Mutating a nanobody against a helix-turn-helix protein

The target is a helix-turn-helix domain-containing protein from Actinomycetes.

Target sequence: MDVDALNRTIGDEIRAARARLNLSRKELAELSGLSAKTIQRLEGAERSADIVQMNALCEVFGETVADLLGRAVARVRKE

Starting nanobody, numbered sequentially along the chain: QVQLVESGGGSVQAGGSLRLSCAASGTTLSNYNIGWFRQAPGKEREGVAALYTLDGSTYYADSVKGRFTVSLDNAKNTVYLQMNSLKPEDTALYYCAAGSPHSRHILYPKLAEYWGQGTQVTVSA

The two are predicted to dock like this:
């Protein structure tokens, strides 16, 4: 699997989920306990999200880590 | 069509009690986290109590802790807010809200999926 494509796709999924909820990066930071800069870097794929960060984000988004990752993997496989 | 309908509001003297009800139709409340909010005139809506249905845990804001109790009756598809030792500062329009069971942030209004219309509680000195 193309790991760089997966990381970019996960960043896109985070950004999309945040937008769906109409949250600013600052609001998502407050709710998730991550910094706004960390969220920006994850959304832009400048860094890979670890399991703890993924769980923190998904708890705000109202979905499981498995759901978010499943969508990302499915999108990369279609390439 | 999902509806949440609050009832049980009214006027009471300080020290009194009221029980609010939030009846749902078009969905099953045990599949959601449930929040109670209130909004006093000129103030922002604030979360006061939550029921996290996956583990049965609850949360209460400091201003109501020990006085308010949230509960769910699955058979009636209804959430209750028992309010005891009421104070004039509890006067507000009270709303119930439902959101994803996977998010513990039910008391952040943007994360609530469904809202009731509100029921007025007025506590006189």

All structures and binding effects here are model predictions, so experiments might show otherwise.

The first candidate carries Ala112→Val, with the starting nanobody as template, and is predicted to be the stronger binder. Neither side chain at this position in the binder's CDR3 loop keeps steady contact with the target, so contacts do not explain the gain. Val112 joins the template.

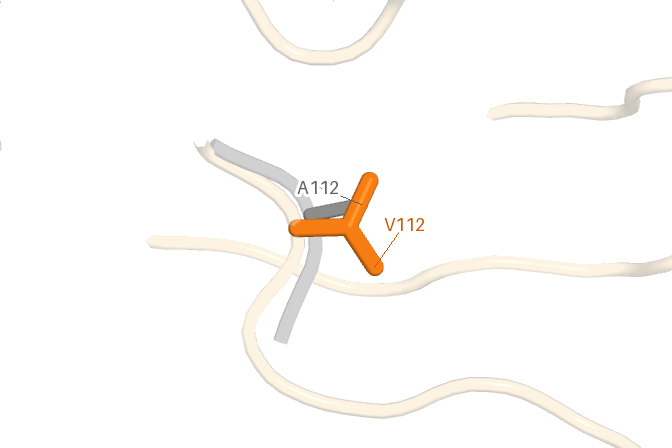
Ala112→Val, with the old side chain gray and the new one orange; target residues, blue in close-ups, are too distant to draw here. Dashes in these pictures mark polar contacts in a single prediction; the discussion ignores those that don't recur across predictions.

Ser103→His/Leu111→Val, compared with the template, is predicted to reduce affinity. Binder Ser103 hydrogen-bonds to the backbone of target Glu59, whereas His103 bonds to the backbones of target Val60 and Gly62 and rests against Phe61 and Gly62. Binder Leu111 sits against target Leu21, while the shorter valine only grazes Leu21 and Val60. Binder Arg104 gains packing and a backbone hydrogen bond with target Glu59, apparently without compensating. The template is unchanged.

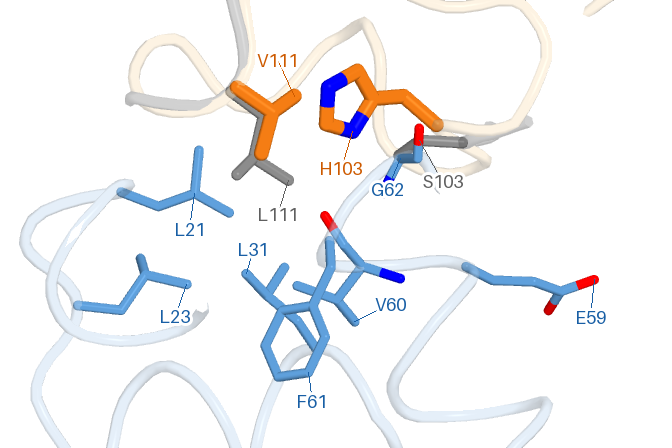
Ser103→His/Leu111→Val with target Leu21, Glu59, Val60, Phe61 and Gly62.

Candidate Leu111→Arg is modelled as strongly affinity-lowering. Leucine lies against target Leu21, while the arginine variant cannot be placed reliably. A long, charged side chain probably suits this hydrophobic spot poorly.

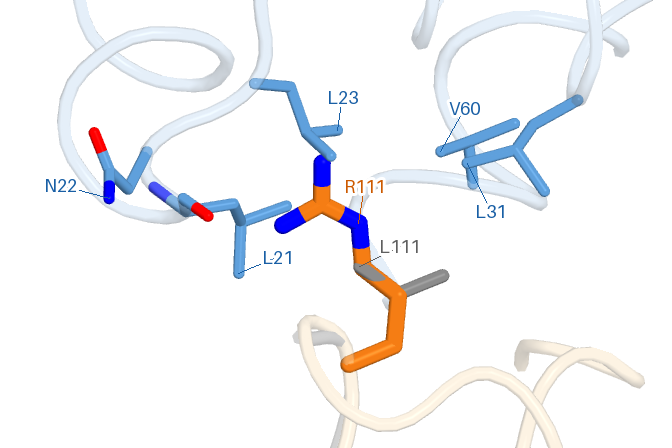
Leu111→Arg overlaid on the template's pose, near target Leu21, Leu23 and Val60.

One would expect Ser100→Asn/His102→Asn to bind more weakly than the template. Binder Asn100 preserves serine's packing and hydrogen bond to the backbone of target Gly62. Binder His102 spans target Gly62, Glu63 and Thr64, but Asn102 reaches only Gly62. Losing the ring's broad surface is a plausible cause, though neither mutation is tested alone.

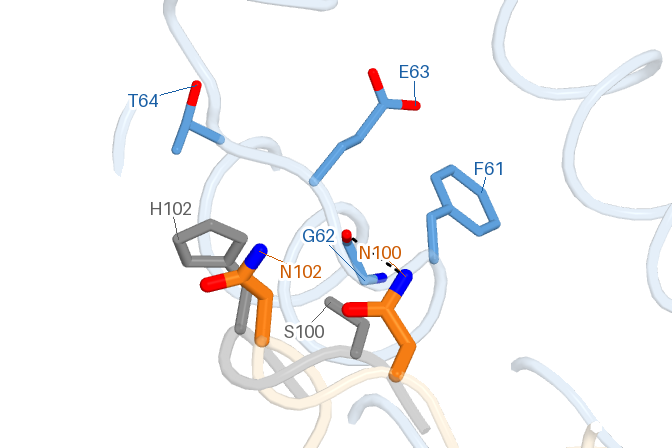
Ser100→Asn/His102→Asn beside target Gly62, Glu63 and Thr64.

The predicted consequence of His102→Tyr/Ser103→His is weakened binding. Binder Tyr102 leaves the target's Gly62 to Thr64 stretch and merely brushes Glu59. Binder His103 trades serine's hydrogen bond for packing against target Glu59 and Val60. Elsewhere in the binder, Ser100 loses its bond to target Gly62 and His105 its contact with target Val60, while Lys110 and Leu111 gain contact with target Asn22 and Leu31, respectively. The larger side chains seem to shift the loop.

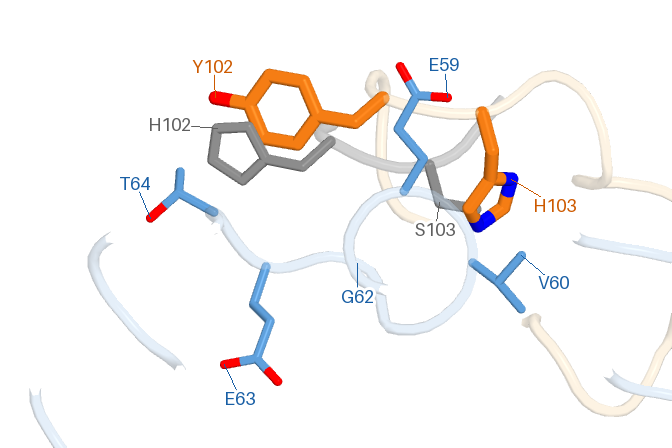
His102→Tyr/Ser103→His with target Glu59, Val60, Gly62, Glu63 and Thr64.

For His105→Trp/Lys110→His, computed binding is far weaker than the template's, and no dependable pose emerges. In the template, His105 hydrogen-bonds to the backbone of target Leu31 and lies against Leu31 and Val60. Binder Lys110 bonds to the backbone of target Asn22, runs along Leu23 and forms a salt bridge with Glu27. Tryptophan may be too bulky, and a short, mostly neutral histidine is unlikely to keep the bridge.

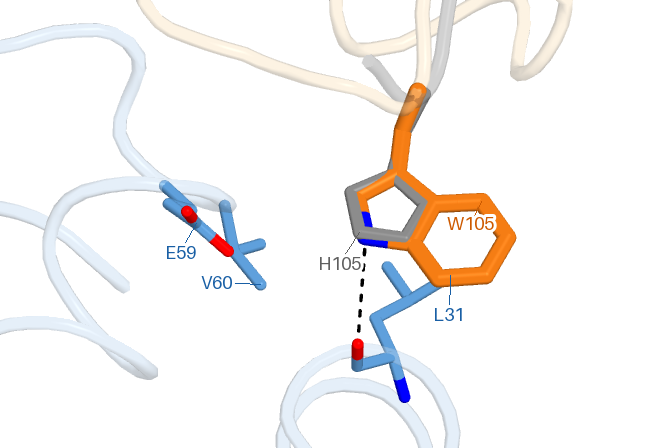
His105→Trp near target Leu31, Glu59 and Val60.

The Arg104→Met/Tyr108→His candidate, built from the template, is predicted to be a much weaker binder. Binder Arg104 only skims target Glu59, whereas Tyr108 hydrogen-bonds to target Glu27 and covers Leu31. That makes tyrosine the likelier loss, but the candidate's placement is too uncertain to tell.

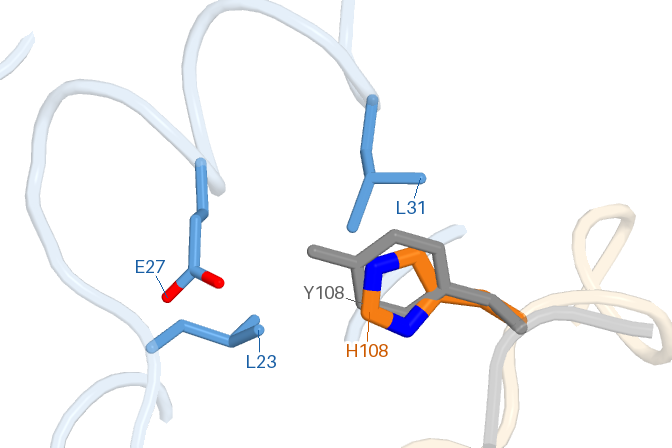
Tyr108→His near target Leu23, Glu27 and Leu31.

Ser100→Asn/His102→Gln/Ser103→Leu is predicted to reduce affinity sharply. The original residues hold the target from Glu59 to Thr64, with the serines bonding to its backbone. Leucine's side chain cannot make such a bond, and glutamine lacks histidine's ring. Either could matter, but there is no trustworthy pose to inspect.

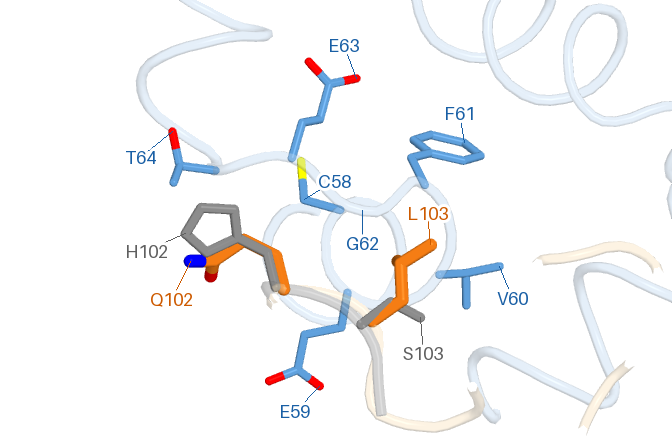
His102→Gln/Ser103→Leu overlaid on the template's pose, along target Cys58 to Thr64.

Candidate Ser103→Ala/Leu111→Val is modelled as affinity-enhancing and becomes the template. Binder Ala103 gives up serine's hydrogen bond and only grazes target Glu59 and Gly62, while Val111 lightly meets target Leu21 and Val60. The gains lie elsewhere: binder Arg104 settles against target Glu59 with a backbone-to-backbone hydrogen bond, and binder Tyr108 adds contact with target Leu23. The earlier Ser103→His/Leu111→Val differs only at 103, so alanine is favored over histidine there, perhaps because it lets the loop seat comfortably. The Arg104 bond appears in both and cannot explain the difference.

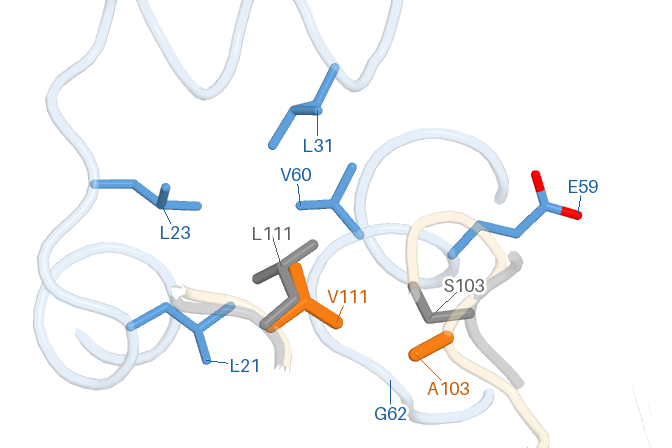
Ser103→Ala/Leu111→Val with target Leu21, Glu59, Val60 and Gly62.

One would expect Gly99→Ala/Pro101→Ile/Glu113→Leu to bind more tightly than the template. None of these binder positions touches the target steadily, before or after, so contacts offer no explanation. Replacing glycine and proline may alter the loop's preferred shape, and removing a negative charge may help near a glutamate-bearing site. All three mutations are carried forward.

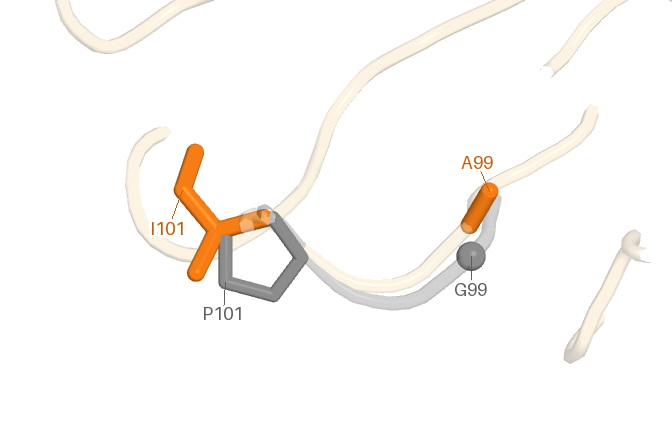
Gly99→Ala/Pro101→Ile, with no target residue near enough to draw.

The predicted consequence of Ser100→Met/Arg104→Lys is weakened binding. Binder Lys104 keeps arginine's packing and backbone bond with target Glu59, and binder Lys110 gains packing against target Glu27. Met100 still touches target Gly62 but loses serine's hydrogen bond, which suggests that the missing hydroxyl is the greater cost.

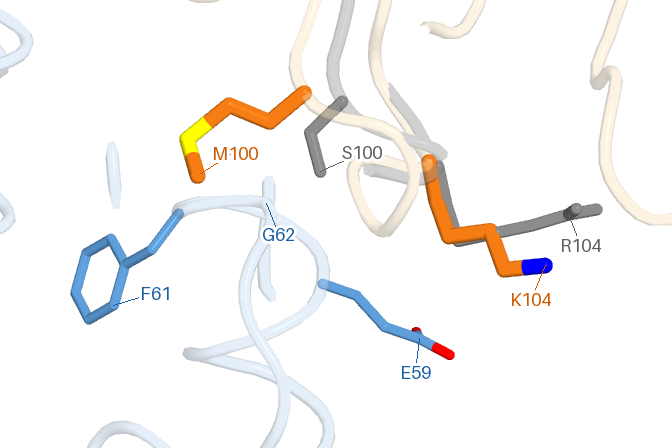
Ser100→Met/Arg104→Lys beside target Glu59, Phe61 and Gly62.

For Ser100→Asp/Lys110→Ser, computed binding is far weaker than the template's, with no reliable placement. Serine is uncharged and probably too short to replace lysine's reach to target Asn22 and Glu27. Aspartate is ill-suited to donating a hydrogen bond to target Gly62 and brings negative charge toward an acidic stretch.

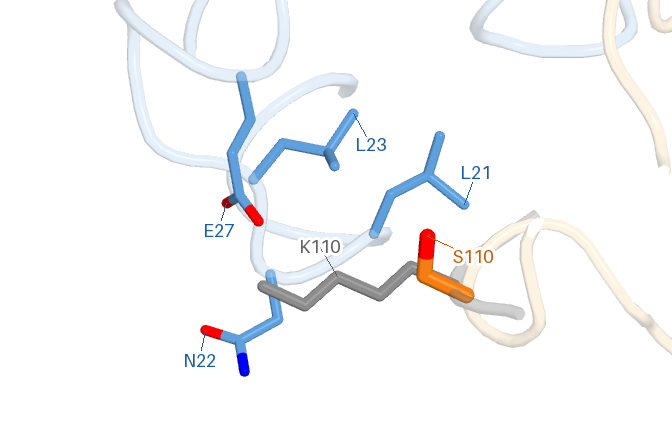
Lys110→Ser overlaid on the template's pose, near target Asn22, Leu23 and Glu27.

The Ser100→Met/Tyr108→Leu/Val111→Ser candidate is predicted to be a much weaker binder than the template. It removes the hydroxyls that bond to target Gly62 and Glu27 and puts a polar group where valine approaches target Leu21 and Val60. Its pose is unresolved, and each change could contribute.

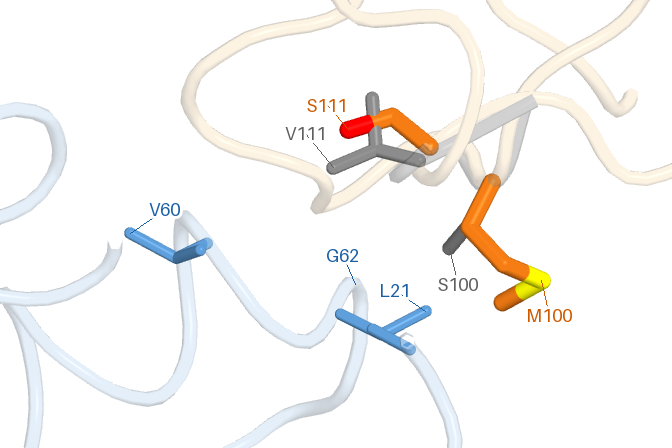
Ser100→Met/Val111→Ser overlaid on the template's pose, with target Leu21, Val60 and Gly62.

Tyr108→Phe/Lys110→Ile/Val111→Leu is predicted to reduce affinity greatly, leaving no credible pose. Leucine at 111 is tolerated in the starting nanobody, so suspicion falls on the other mutations. Neither phenylalanine nor isoleucine offers target Glu27 the polar partner that tyrosine and lysine each provide.

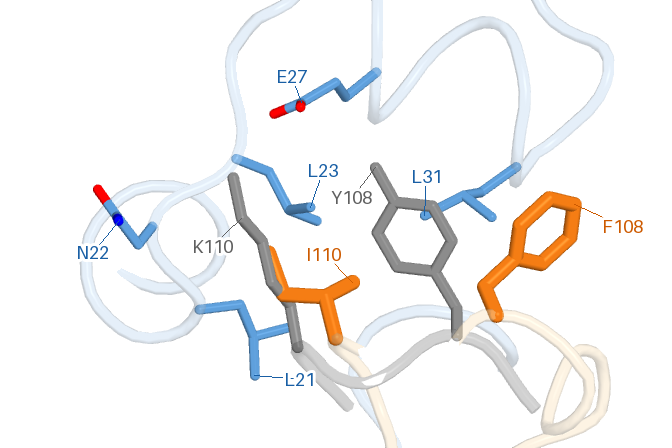
Tyr108→Phe/Lys110→Ile with target Asn22, Leu23, Glu27 and Leu31.

Candidate His105→Arg/Tyr108→His is modelled as strongly affinity-lowering. Binder Arg105 retains the hydrogen bond and packing with target Leu31 but loses Val60. Binder His108 also keeps target Leu31, while losing tyrosine's contact with Leu23 and its bond to Glu27. Holding Leu31 seems insufficient unless these side chains also reach its neighbors.

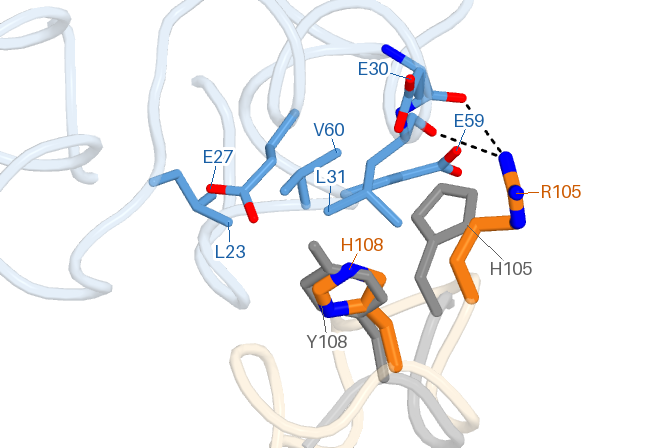
His105→Arg/Tyr108→His with target Leu23, Glu27, Leu31 and Val60.

One would expect Arg104→Ile/Lys110→Arg to bind far more weakly than the template. The bound geometry is uncertain even though 110 stays positive. Arginine's broad tip may fit poorly between target Asn22 and Glu27, or branched isoleucine may disturb the backbone bond to target Glu59 while removing a favorable charge.

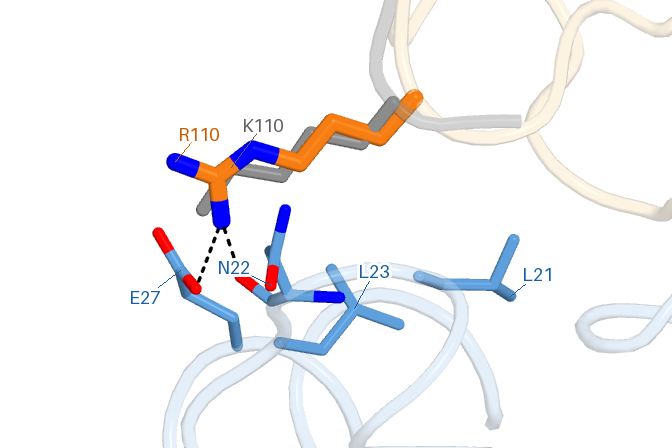
Lys110→Arg near target Asn22, Leu23 and Glu27.

The predicted consequence of Ala103→Ile/Arg104→Lys/Tyr108→Asp is greatly weakened binding, without a dependable pose. Aspartate removes the ring that covers target Leu23 and Leu31 and probably repels Glu27. Added bulk at binder position 103 may compound the problem.

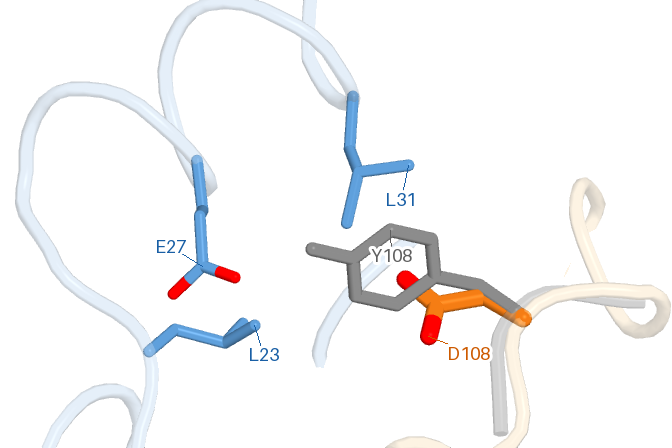
Tyr108→Asp overlaid on the template's pose, near target Leu23, Glu27 and Leu31.

For Lys110→Gln/Val111→Leu, computed binding is much weaker than the template's, and the complex cannot be modelled reliably. Glutamine can hydrogen-bond but cannot reproduce lysine's salt bridge with target Glu27. Since leucine merely restores the starting residue near target Leu21, losing lysine is the likelier cause.

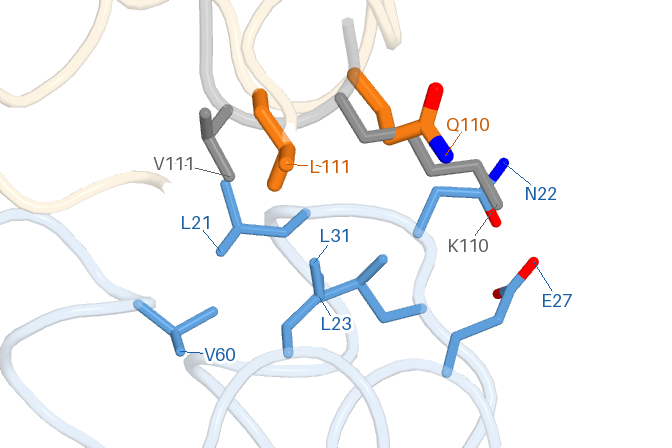
Lys110→Gln/Val111→Leu with target Leu21, Asn22, Leu23 and Glu27.

The Ala103→Tyr/Tyr108→Phe candidate is predicted to be a far weaker binder than the template. Phenylalanine keeps the ring but lacks the hydroxyl that bonds to target Glu27, while tyrosine at 103 may crowd target Glu59 and Gly62. With no settled pose and neither mutation tested alone, the effects cannot be separated.

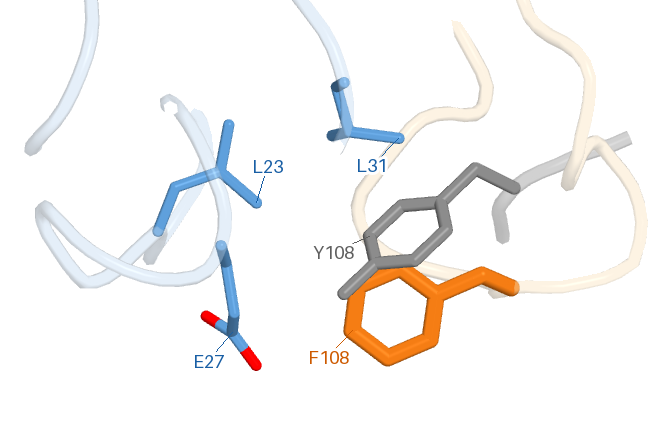
Tyr108→Phe near target Leu23, Glu27 and Leu31.

The best design is the last template, carrying Gly99→Ala/Pro101→Ile/Ser103→Ala/Leu111→Val/Ala112→Val/Glu113→Leu. It is predicted to bind far better than the starting nanobody, with moderate confidence in its modelled interface.

Final sequence: QVQLVESGGGSVQAGGSLRLSCAASGTTLSNYNIGWFRQAPGKEREGVAALYTLDGSTYYADSVKGRFTVSLDNAKNTVYLQMNSLKPEDTALYYCAAASIHARHILYPKVVLYWGQGTQVTVSA

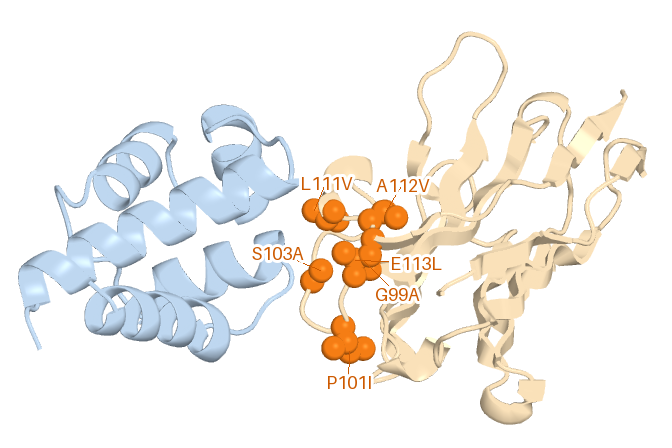
The final complex, with the target pale blue, the binder pale orange and side chains that differ from the start as orange spheres.

The predictions favor a CDR3 that covers the target's hydrophobic side chains while hydrogen-bonding to its exposed backbone and to Glu27. Binder Tyr108 supplies a ring for target Leu23 and Leu31 and a hydroxyl for Glu27. Binder Lys110 supplies a slender, positive side chain for target Asn22, Leu23 and Glu27. A small hydrogen-bond donor, serine, suits binder position 100 beside target Gly62. Histidine rings suit 102, over target Gly62 to Thr64, and 105, against target Leu31 and Val60. Binder Arg104 bonds to target Glu59 through its backbone.

Around these anchors, the predictions favor a small residue at binder position 103, a nonpolar one at 111, valine at 112 and, as a group, nonpolar replacements at 99, 101 and 113. They disfavor arginine at 111, bulk at 103 and removal of the partners for target Glu27 or Gly62, although only the first of these is shown by a lone mutation.